The target is a KTSC domain-containing protein from Solirubrobacter, or possibly one domain of it: MTTSTHELAHRANDGISVTMSWDAVTDRVTVAVTDSKTDDAFEVVVAPGERAMDVFHHPYAYRAVREDRSGARLVQTT

The starting design is an 82-residue minibinder: PNLDYKKDSENRYRVIKDFRSSFDGKDKRVFVTITYVPEYKRYFAEVLIEGEDGNDYMSFWALSFDYAKEQINYYLEELGLN

Co-folded model of the target and the binder:
């Protein structure tokens, strides 16, 4: 039995923690952010055509891009 | 920044350098380790920045030594350590 999630990058400064992980089962790369000062937290999935390290360095910018796109689309859940 | 990497073992390079931050004028001590991990054919980079107001940390995997150095420089510059 093997773990499916592998940490690719991590940084922490000024109360903000950013972790980039690869899920070997889904082949997804995600960037998770926590802010201990505001208790904010979110994740960004690295999209095709995006550079993973750019998302890692600029997670708030990519969060904004995702929200703009999702605001114009319906999301089906199961 | 201009970091002087010293090889301290077959697969490992290190830097220790003091900076004065351009953002707050305070002294910081930076520790960098770049390790080649033959099992993964990848480099693992770690950066620790010790300061009087707390520490900053980053780690990541890289395909090449030059890429690892570039990402470390970018990180330090983002923190005012030039």
């Amino acid at each position: 039995m093997t773990t499916s999630t592998h940490e690719l990058a991590h940084r922490a400064n000024d109360g903000i923690s950013v972790t980039m992980s690869w899920d070997a089962v889904t082949d997804r790369v995600t960037v998770a952010v926590t802010d201990s000062k505001t208790d904010d937290a979110f994740e960004v999935v690295v999209a095709p055509g995006e550079r993973a390290m750019d998302v890692f360095h600029h997670p708030y910018a990519y969060r904004a891009v995702r929200e703009d796109r999702s605001g114009a689309r319906l999301v089906q859940t199961t | 920044p201009n970091l002087d990497y010293k090889k301290d073992s077959e697969n490992r390079y290190r830097v220790i350098k003091d900076f004065r931050s351009s953002f707050d004028g305070k002294d910081k001590r930076v520790f960098v380790t770049i390790t080649y991990v033959p099992e993964y054919k990848r480099y693992f980079a770690e950066v620790l920045i010790e300061g009087e107001d707390g520490n900053d940390y980053m780690s990541f995997w890289a395909l090449s030594f030059d890429y690892a150095k570039e990402q470390i420089n970018y990180y330090l510059e983002e923190l005012g350590l030039n």

The site combines a target strand, E7 to N13, with a helical patch of M53, F56 and H57, followed respectively by loop residues D14 and H58. The binder's fifth strand pairs with the target strand, its Y57, S59 and W61 making backbone hydrogen bonds to A12, H10 and L8. The binder's helix presents Y67, Q71 and Y74 to the patch. All structures and outcomes here are computed predictions, not measurements. Every change is in the binder and is made on the running best.

## Variant 1: Y57W/W61K

Y57 and W61 pack on the target's H10 and L8 while pairing with its backbone. Changed together, they make the modelled interface deteriorate sharply. No reliable bound pose emerges. Tryptophan may be too bulky at 57, or lysine a poor cover for hydrophobic L8; the two effects cannot be separated.

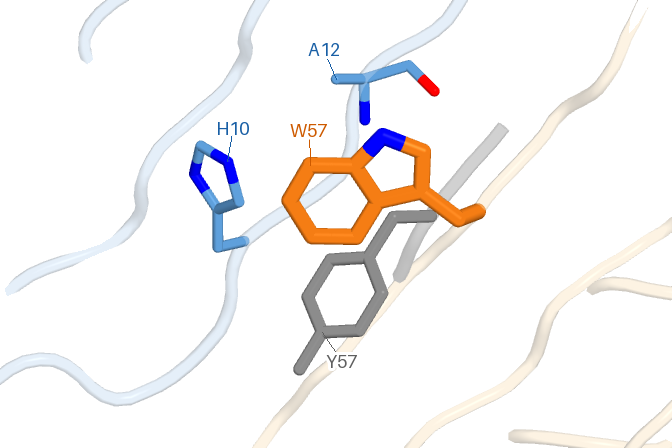
Y57W beside the target's H10 and A12, with the old side chain gray, the new one orange and target residues blue. Dashes in these pictures mark polar contacts in a single prediction; only those that persist from model to model count as bonds in the text.

## Variant 2: D56Y/L79E

D56 lies against the target's N13, while L79, in the binder's helix, has no lasting target contact. This variant is expected to be a weaker binder. Y56 still touches N13, but Y67 leaves the target's M53 and Q71 loses its hydrogen bond to the target's H57. Both losses are on the helix, which may implicate the new glutamate.

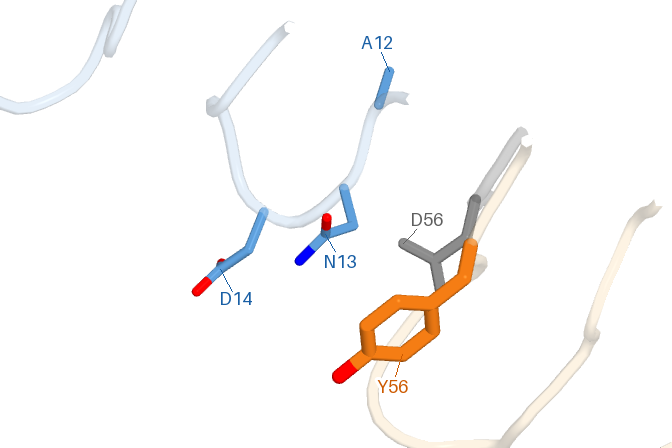
D56Y near the target's A12, N13 and D14.

## Variant 3: D56E/F60E

D56 touches the target's N13, and F60 rests on its A9. The pair of glutamates is predicted to weaken binding greatly. The model cannot place the binder with confidence. A charge against the small, nonpolar A9 is the likelier cause, though it is not tested alone.

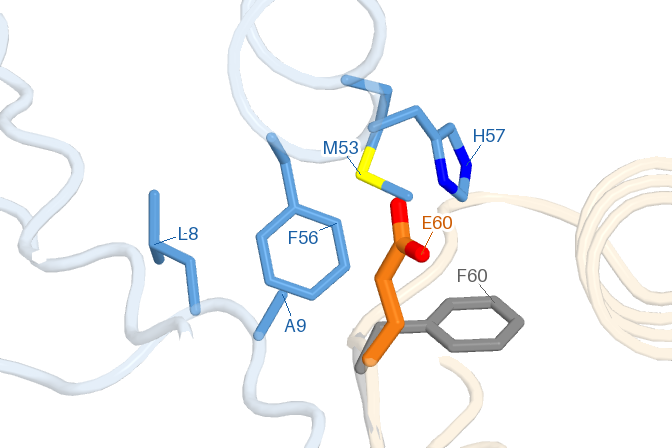
F60E laid onto the earlier design's pose, with the target's L8, A9, M53, F56 and H57.

## Variant 4: Y57M

Y57 packs on the target's H10 and bonds to the backbone of A12. With methionine here, the modelled interface improves greatly, and this becomes the running best. M57 keeps the backbone bond and lies along H10, R11 and A12. A flexible, unbranched chain probably follows the strand's surface better than a rigid ring.

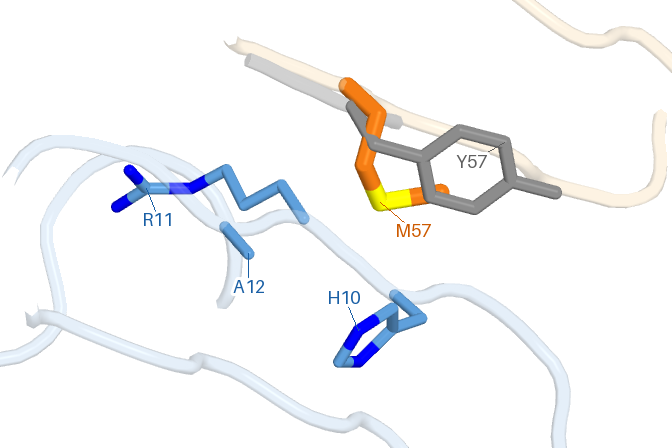
Y57M against the target's H10, R11 and A12.

## Variant 5: Q71M/Y75F

Q71 packs on the target's M53 and hydrogen-bonds to its H57; Y75 only grazes R11 and A12 on the target strand. These changes are expected to hurt badly. The complex has no dependable pose. Each removes a polar group, an amide or a hydroxyl, and the amide's known bond makes it the stronger suspect.

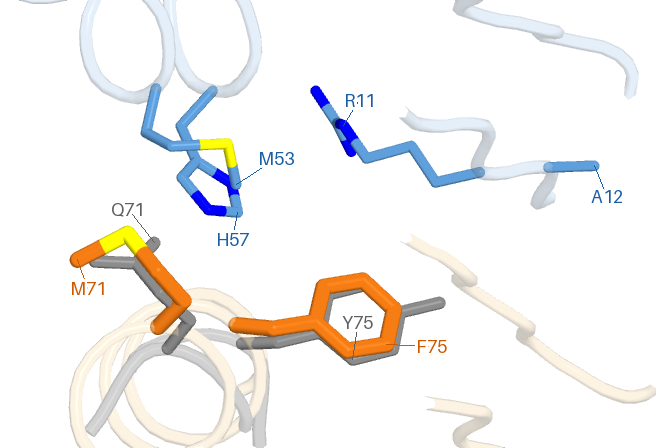
Q71M and Y75F with the target's R11, A12, M53 and H57.

## Variant 6: L79D

In the running best, L79 just brushes the target's N13. Aspartate is predicted to weaken binding. D79 makes no persistent contact, and the binder's F60 loses a contact it has by now made with the target's M53. Aspartate is a poor helix former and may disturb the binder's own packing.

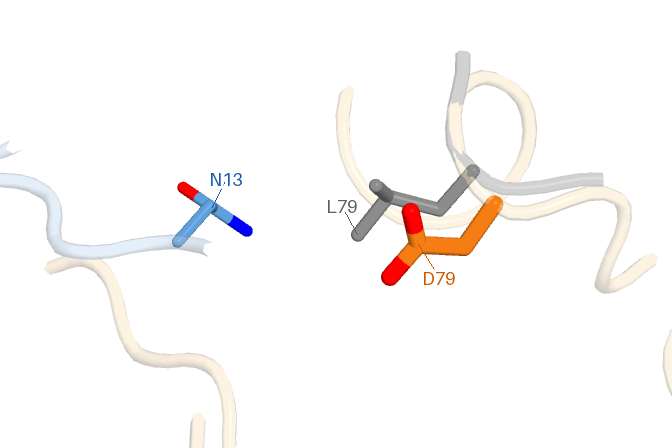
L79D near the target's N13.

## Variant 7: V15A/F31D

V15 and F31 sit in the binder's second and third strands, and neither holds a contact with the target. The variant is expected to be a stronger binder and becomes the running best. The new residues also stay clear of the target, so contacts do not explain the gain, and neither change can be credited alone.

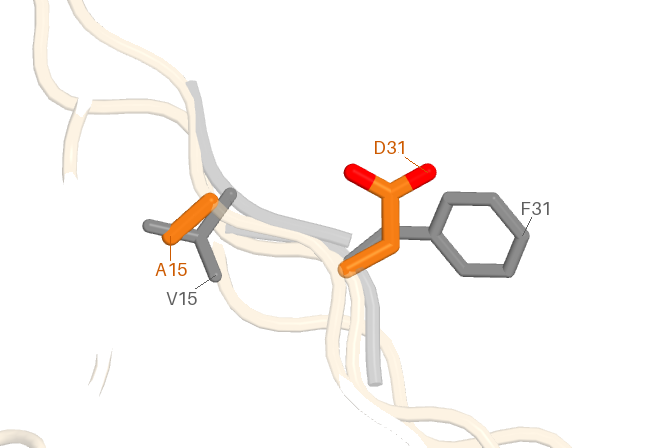
V15A and F31D, with no target residue close enough to be drawn.

## Variant 8: L79H

L79 now has no steady contact with the target. With histidine in its place, the modelled interface deteriorates markedly. H79 finds no partner either, and the binder's Y74 stops packing on the target's H58. As with aspartate, the damage appears elsewhere, suggesting that leucine helps hold the binder's interface in shape.

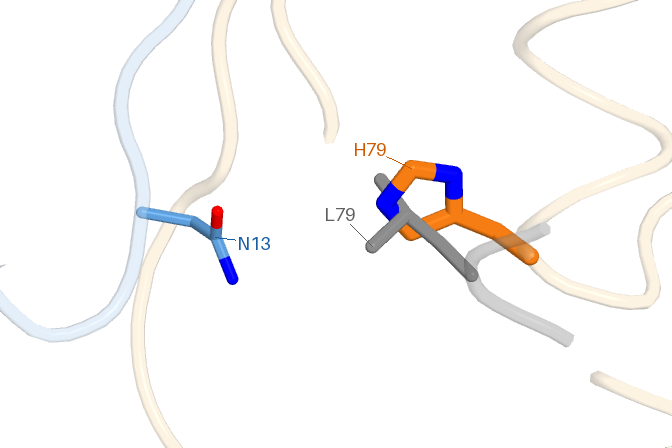
L79H near the target's N13.

## Variant 9: M57Y

M57 lies along the target's H10, R11 and A12. Restoring tyrosine is expected to hurt. The backbone bond to A12 survives, but packing shrinks to H10, supporting the inference that methionine's advantage is its broader fit.

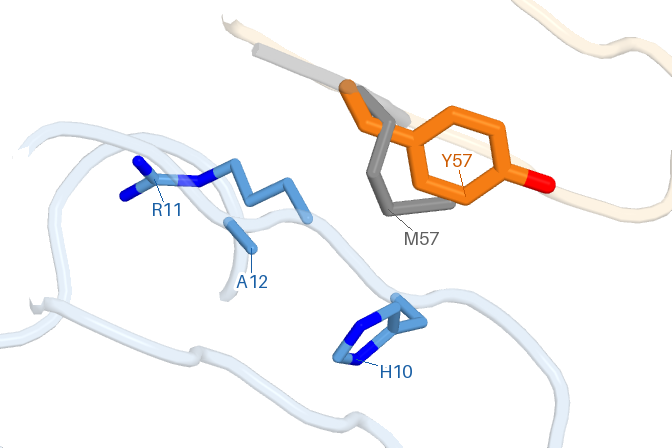
M57Y with the target's H10, R11 and A12.

## Variant 10: M57Y/E78R

The same reversion of M57, which spans the target's H10 to A12, is joined by a change at E78, which barely reaches the target's H58. The result is predicted to weaken binding. Y57 again packs only on H10. R78 hydrogen-bonds to H58 and the target's H57 backbone, but brings positive charge close to its R11. These bonds do not rescue the reversion, perhaps because repulsion offsets them.

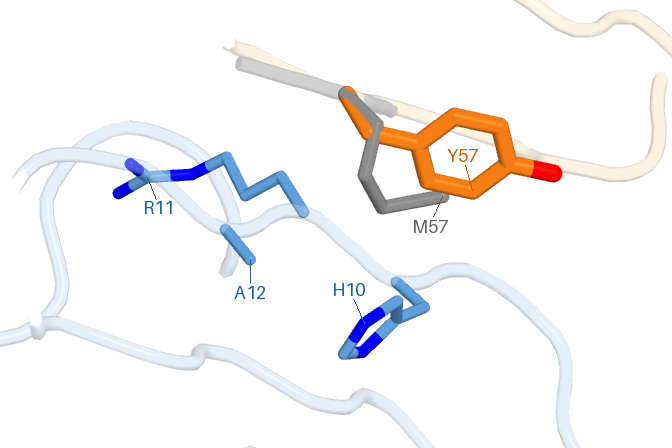
M57Y alongside the target's H10, R11 and A12.

## Variant 11: G25L/Q71I

G25, in the binder's third strand, makes no regular target contact; Q71 engages the target's M53 and H57. A much weaker binder is expected. L25 stays off the target, while I71 keeps the M53 packing but cannot hydrogen-bond to H57, and the binder's Y74 no longer packs on the target's H58. The missing amide is a plausible cause, although losing the glycine could also strain the fold.

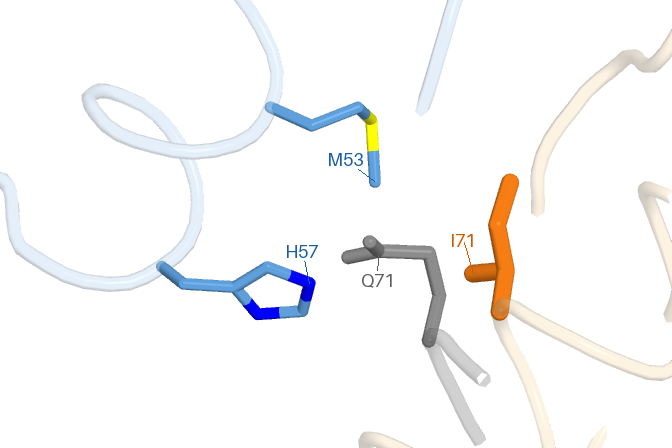
Q71I with the target's M53 and H57.

## Variant 12: D56N

D56 rests against the target's N13. Swapping acid for amide leaves the modelled interface about the same, and the running best keeps aspartate. N56 makes the same contact, so the negative charge seems unimportant.

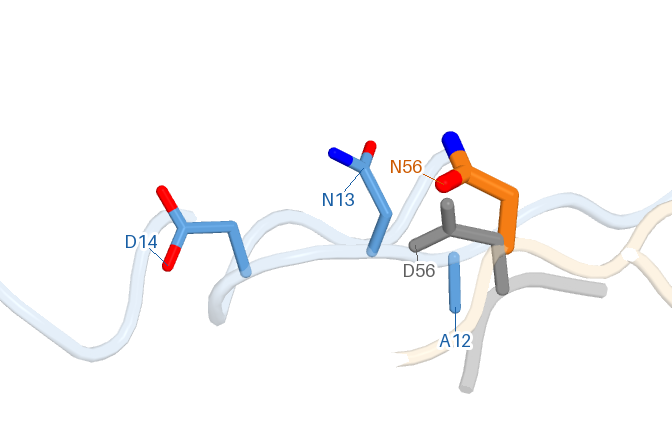
D56N beside the target's A12, N13 and D14.

## Variant 13: M58I/Y67E

The binder's M58 packs on the target's R11 and F56, and Y67 on its M53. The modelled interface deteriorates severely. I58 retains both partners, but E67 leaves M53, and the binder's Q71 and Y74 lose their packing on the target's M53 and H58. The helix appears to loosen, plausibly because a charge replaces a ring against methionine, though branched isoleucine may contribute.

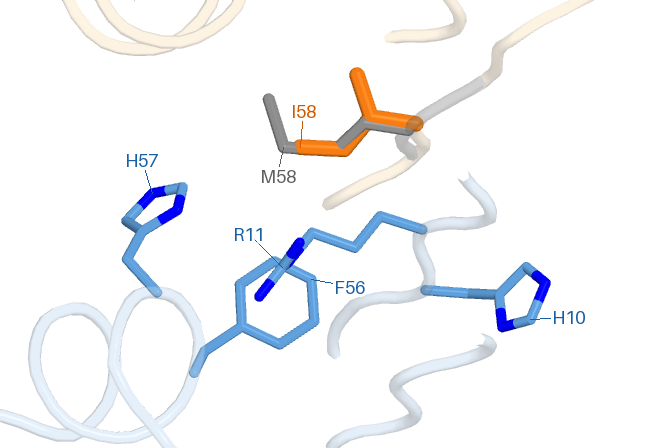
M58I with the target's H10, R11, F56 and H57.

## Variant 14: Y13L/M57Y

The binder's Y13, in its second strand, has no sustained target contact, while M57 covers the target's H10 to A12. Together the changes are expected to hurt. L13 gains no contact and Y57 again packs only on H10, so the reversion could account for the loss.

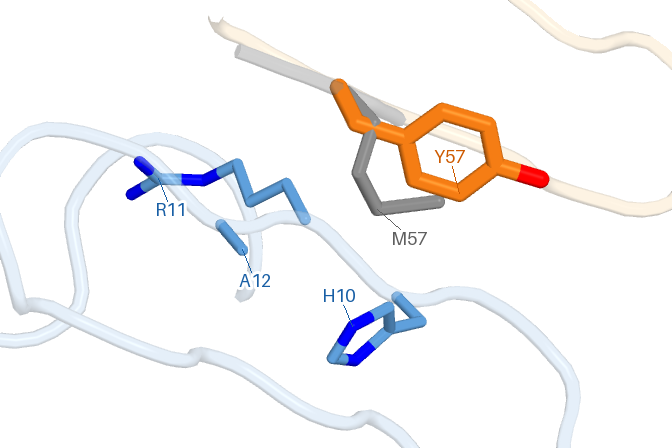
M57Y next to the target's H10, R11 and A12.

## Variant 15: M58S

The binder's M58 bridges the target's strand and helix by touching R11 and F56. Serine is predicted to weaken binding drastically. No convincing pose remains. It is probably too short and polar to fill the space between the arginine's aliphatic stem and the phenyl ring.

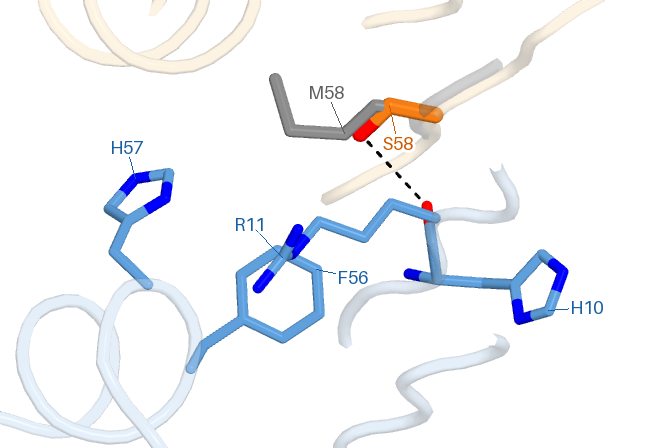
M58S with the target's H10, R11, F56 and H57.

## Variant 16: Q71S

Q71 packs on the target's M53 and bonds to its H57. This variant is expected to be a far weaker binder. S71 reaches neither, and the binder's Y74 loses its packing on the target's H58; a new hydrogen bond from the binder's D56 to the target's N13 does not compensate. This isolated change suggests that polarity is not enough without glutamine's reach.

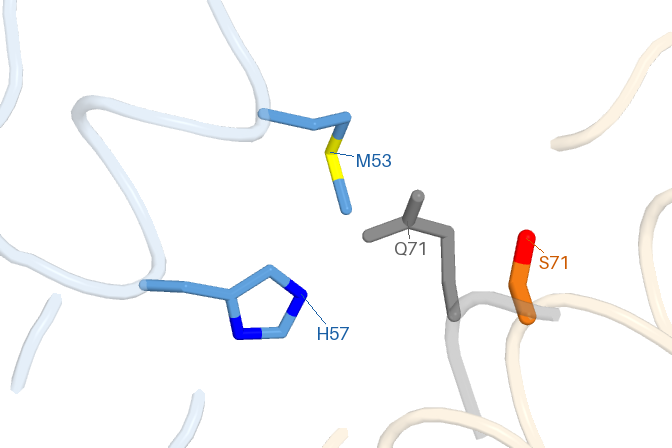
Q71S with the target's M53 and H57.

## Variant 17: Q71R/L79E

Q71 contacts the target's M53 and H57, whereas L79 has no stable target partner. The two charges are expected to hurt severely. The model settles on no trustworthy pose. Arginine may be too large for glutamine's place, but both positions have proved sensitive alone, so either could be responsible.

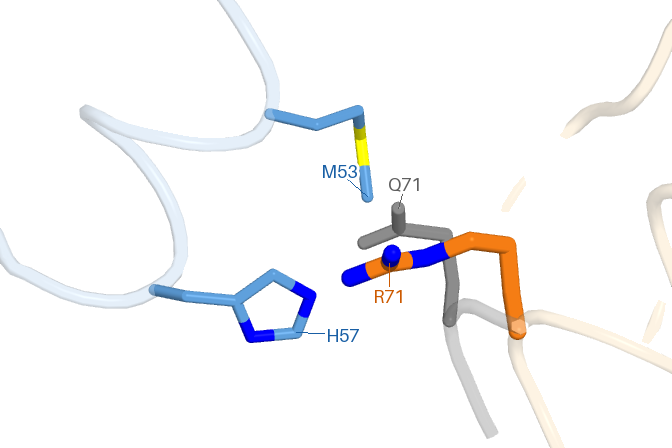
Q71R with the target's M53 and H57.

## Variant 18: F60P/E78M

F60 packs on the target's A9 and M53, and E78 skims its H58. The modelled interface deteriorates greatly. The binder's placement becomes uncertain. Proline lacks a backbone NH and fits poorly within strands, so it probably distorts the paired edge; methionine's own effect is unknown.

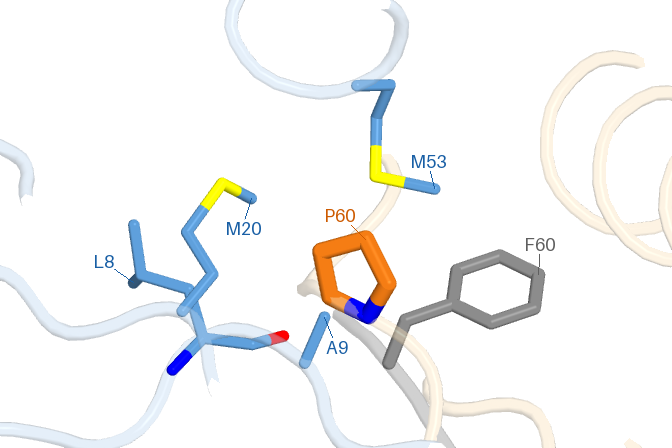
F60P laid onto the earlier design's pose, with the target's L8, A9, M20 and M53.

## Variant 19: F60L/E78L

Again the starting point is F60 on the target's A9 and M53, with E78 at the fringe of its H58. The two leucines are predicted to strengthen binding and give the new running best. L60 keeps A9 but not M53, L78 packs on the target's H57 and H58, and the binder's Y75 now packs on the target's R11. Better nonpolar cover of the histidines may explain the gain, though neither leucine is tested alone.

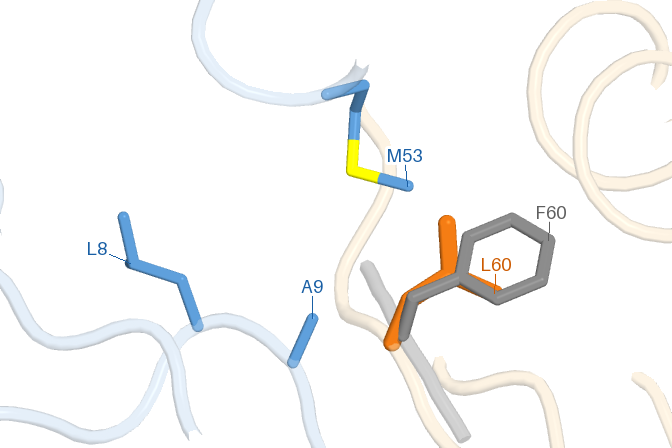
F60L with the target's L8, A9 and M53.

## What the target wants

The best design overall carries V15A/F31D/Y57M/F60L/E78L and is expected to be a much stronger binder than the start: PNLDYKKDSENRYRAIKDFRSSFDGKDKRVDVTITYVPEYKRYFAEVLIEGEDGNDMMSLWALSFDYAKEQINYYLELLGLN

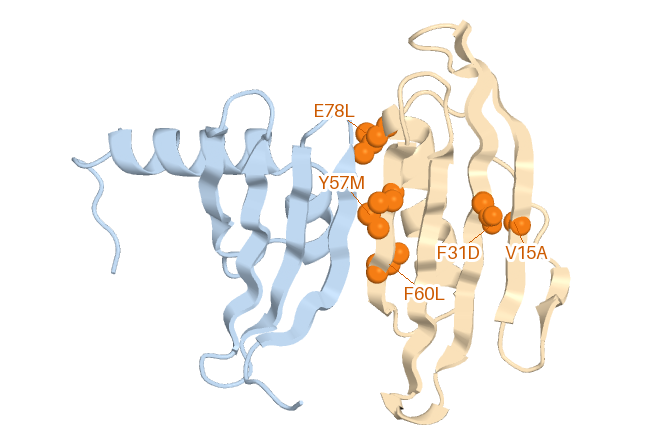
The whole final complex, with the target pale blue, the binder pale orange and side chains that differ from the start as orange spheres.

The predictions favor a binder strand paired with the target's L8, H10 and A12 through positions 61, 59 and 57. They favor methionine over tyrosine at 57, a long hydrophobic chain at 58 against the target's R11 and F56, and leucine or phenylalanine at 60 over its A9. W61 is worth keeping on the target's L8, although it is never changed alone. Position 56 accepts aspartate or asparagine.

On the binder's helix, they favor Y67 on the target's M53, and glutamine at 71 to pack on M53 while bonding to the target's H57. Y74 and L78 cover the target's H57 and H58, and in the final design Y75 packs on its R11 and hydrogen-bonds to its N13.

The predictions argue against serine at 58, any tested replacement for Q71, and polar or charged residues at 79, despite that position's scant target contact. With less certainty, since they come from paired changes, they also disfavor glutamate at 60 or 67 and proline in the pairing strand.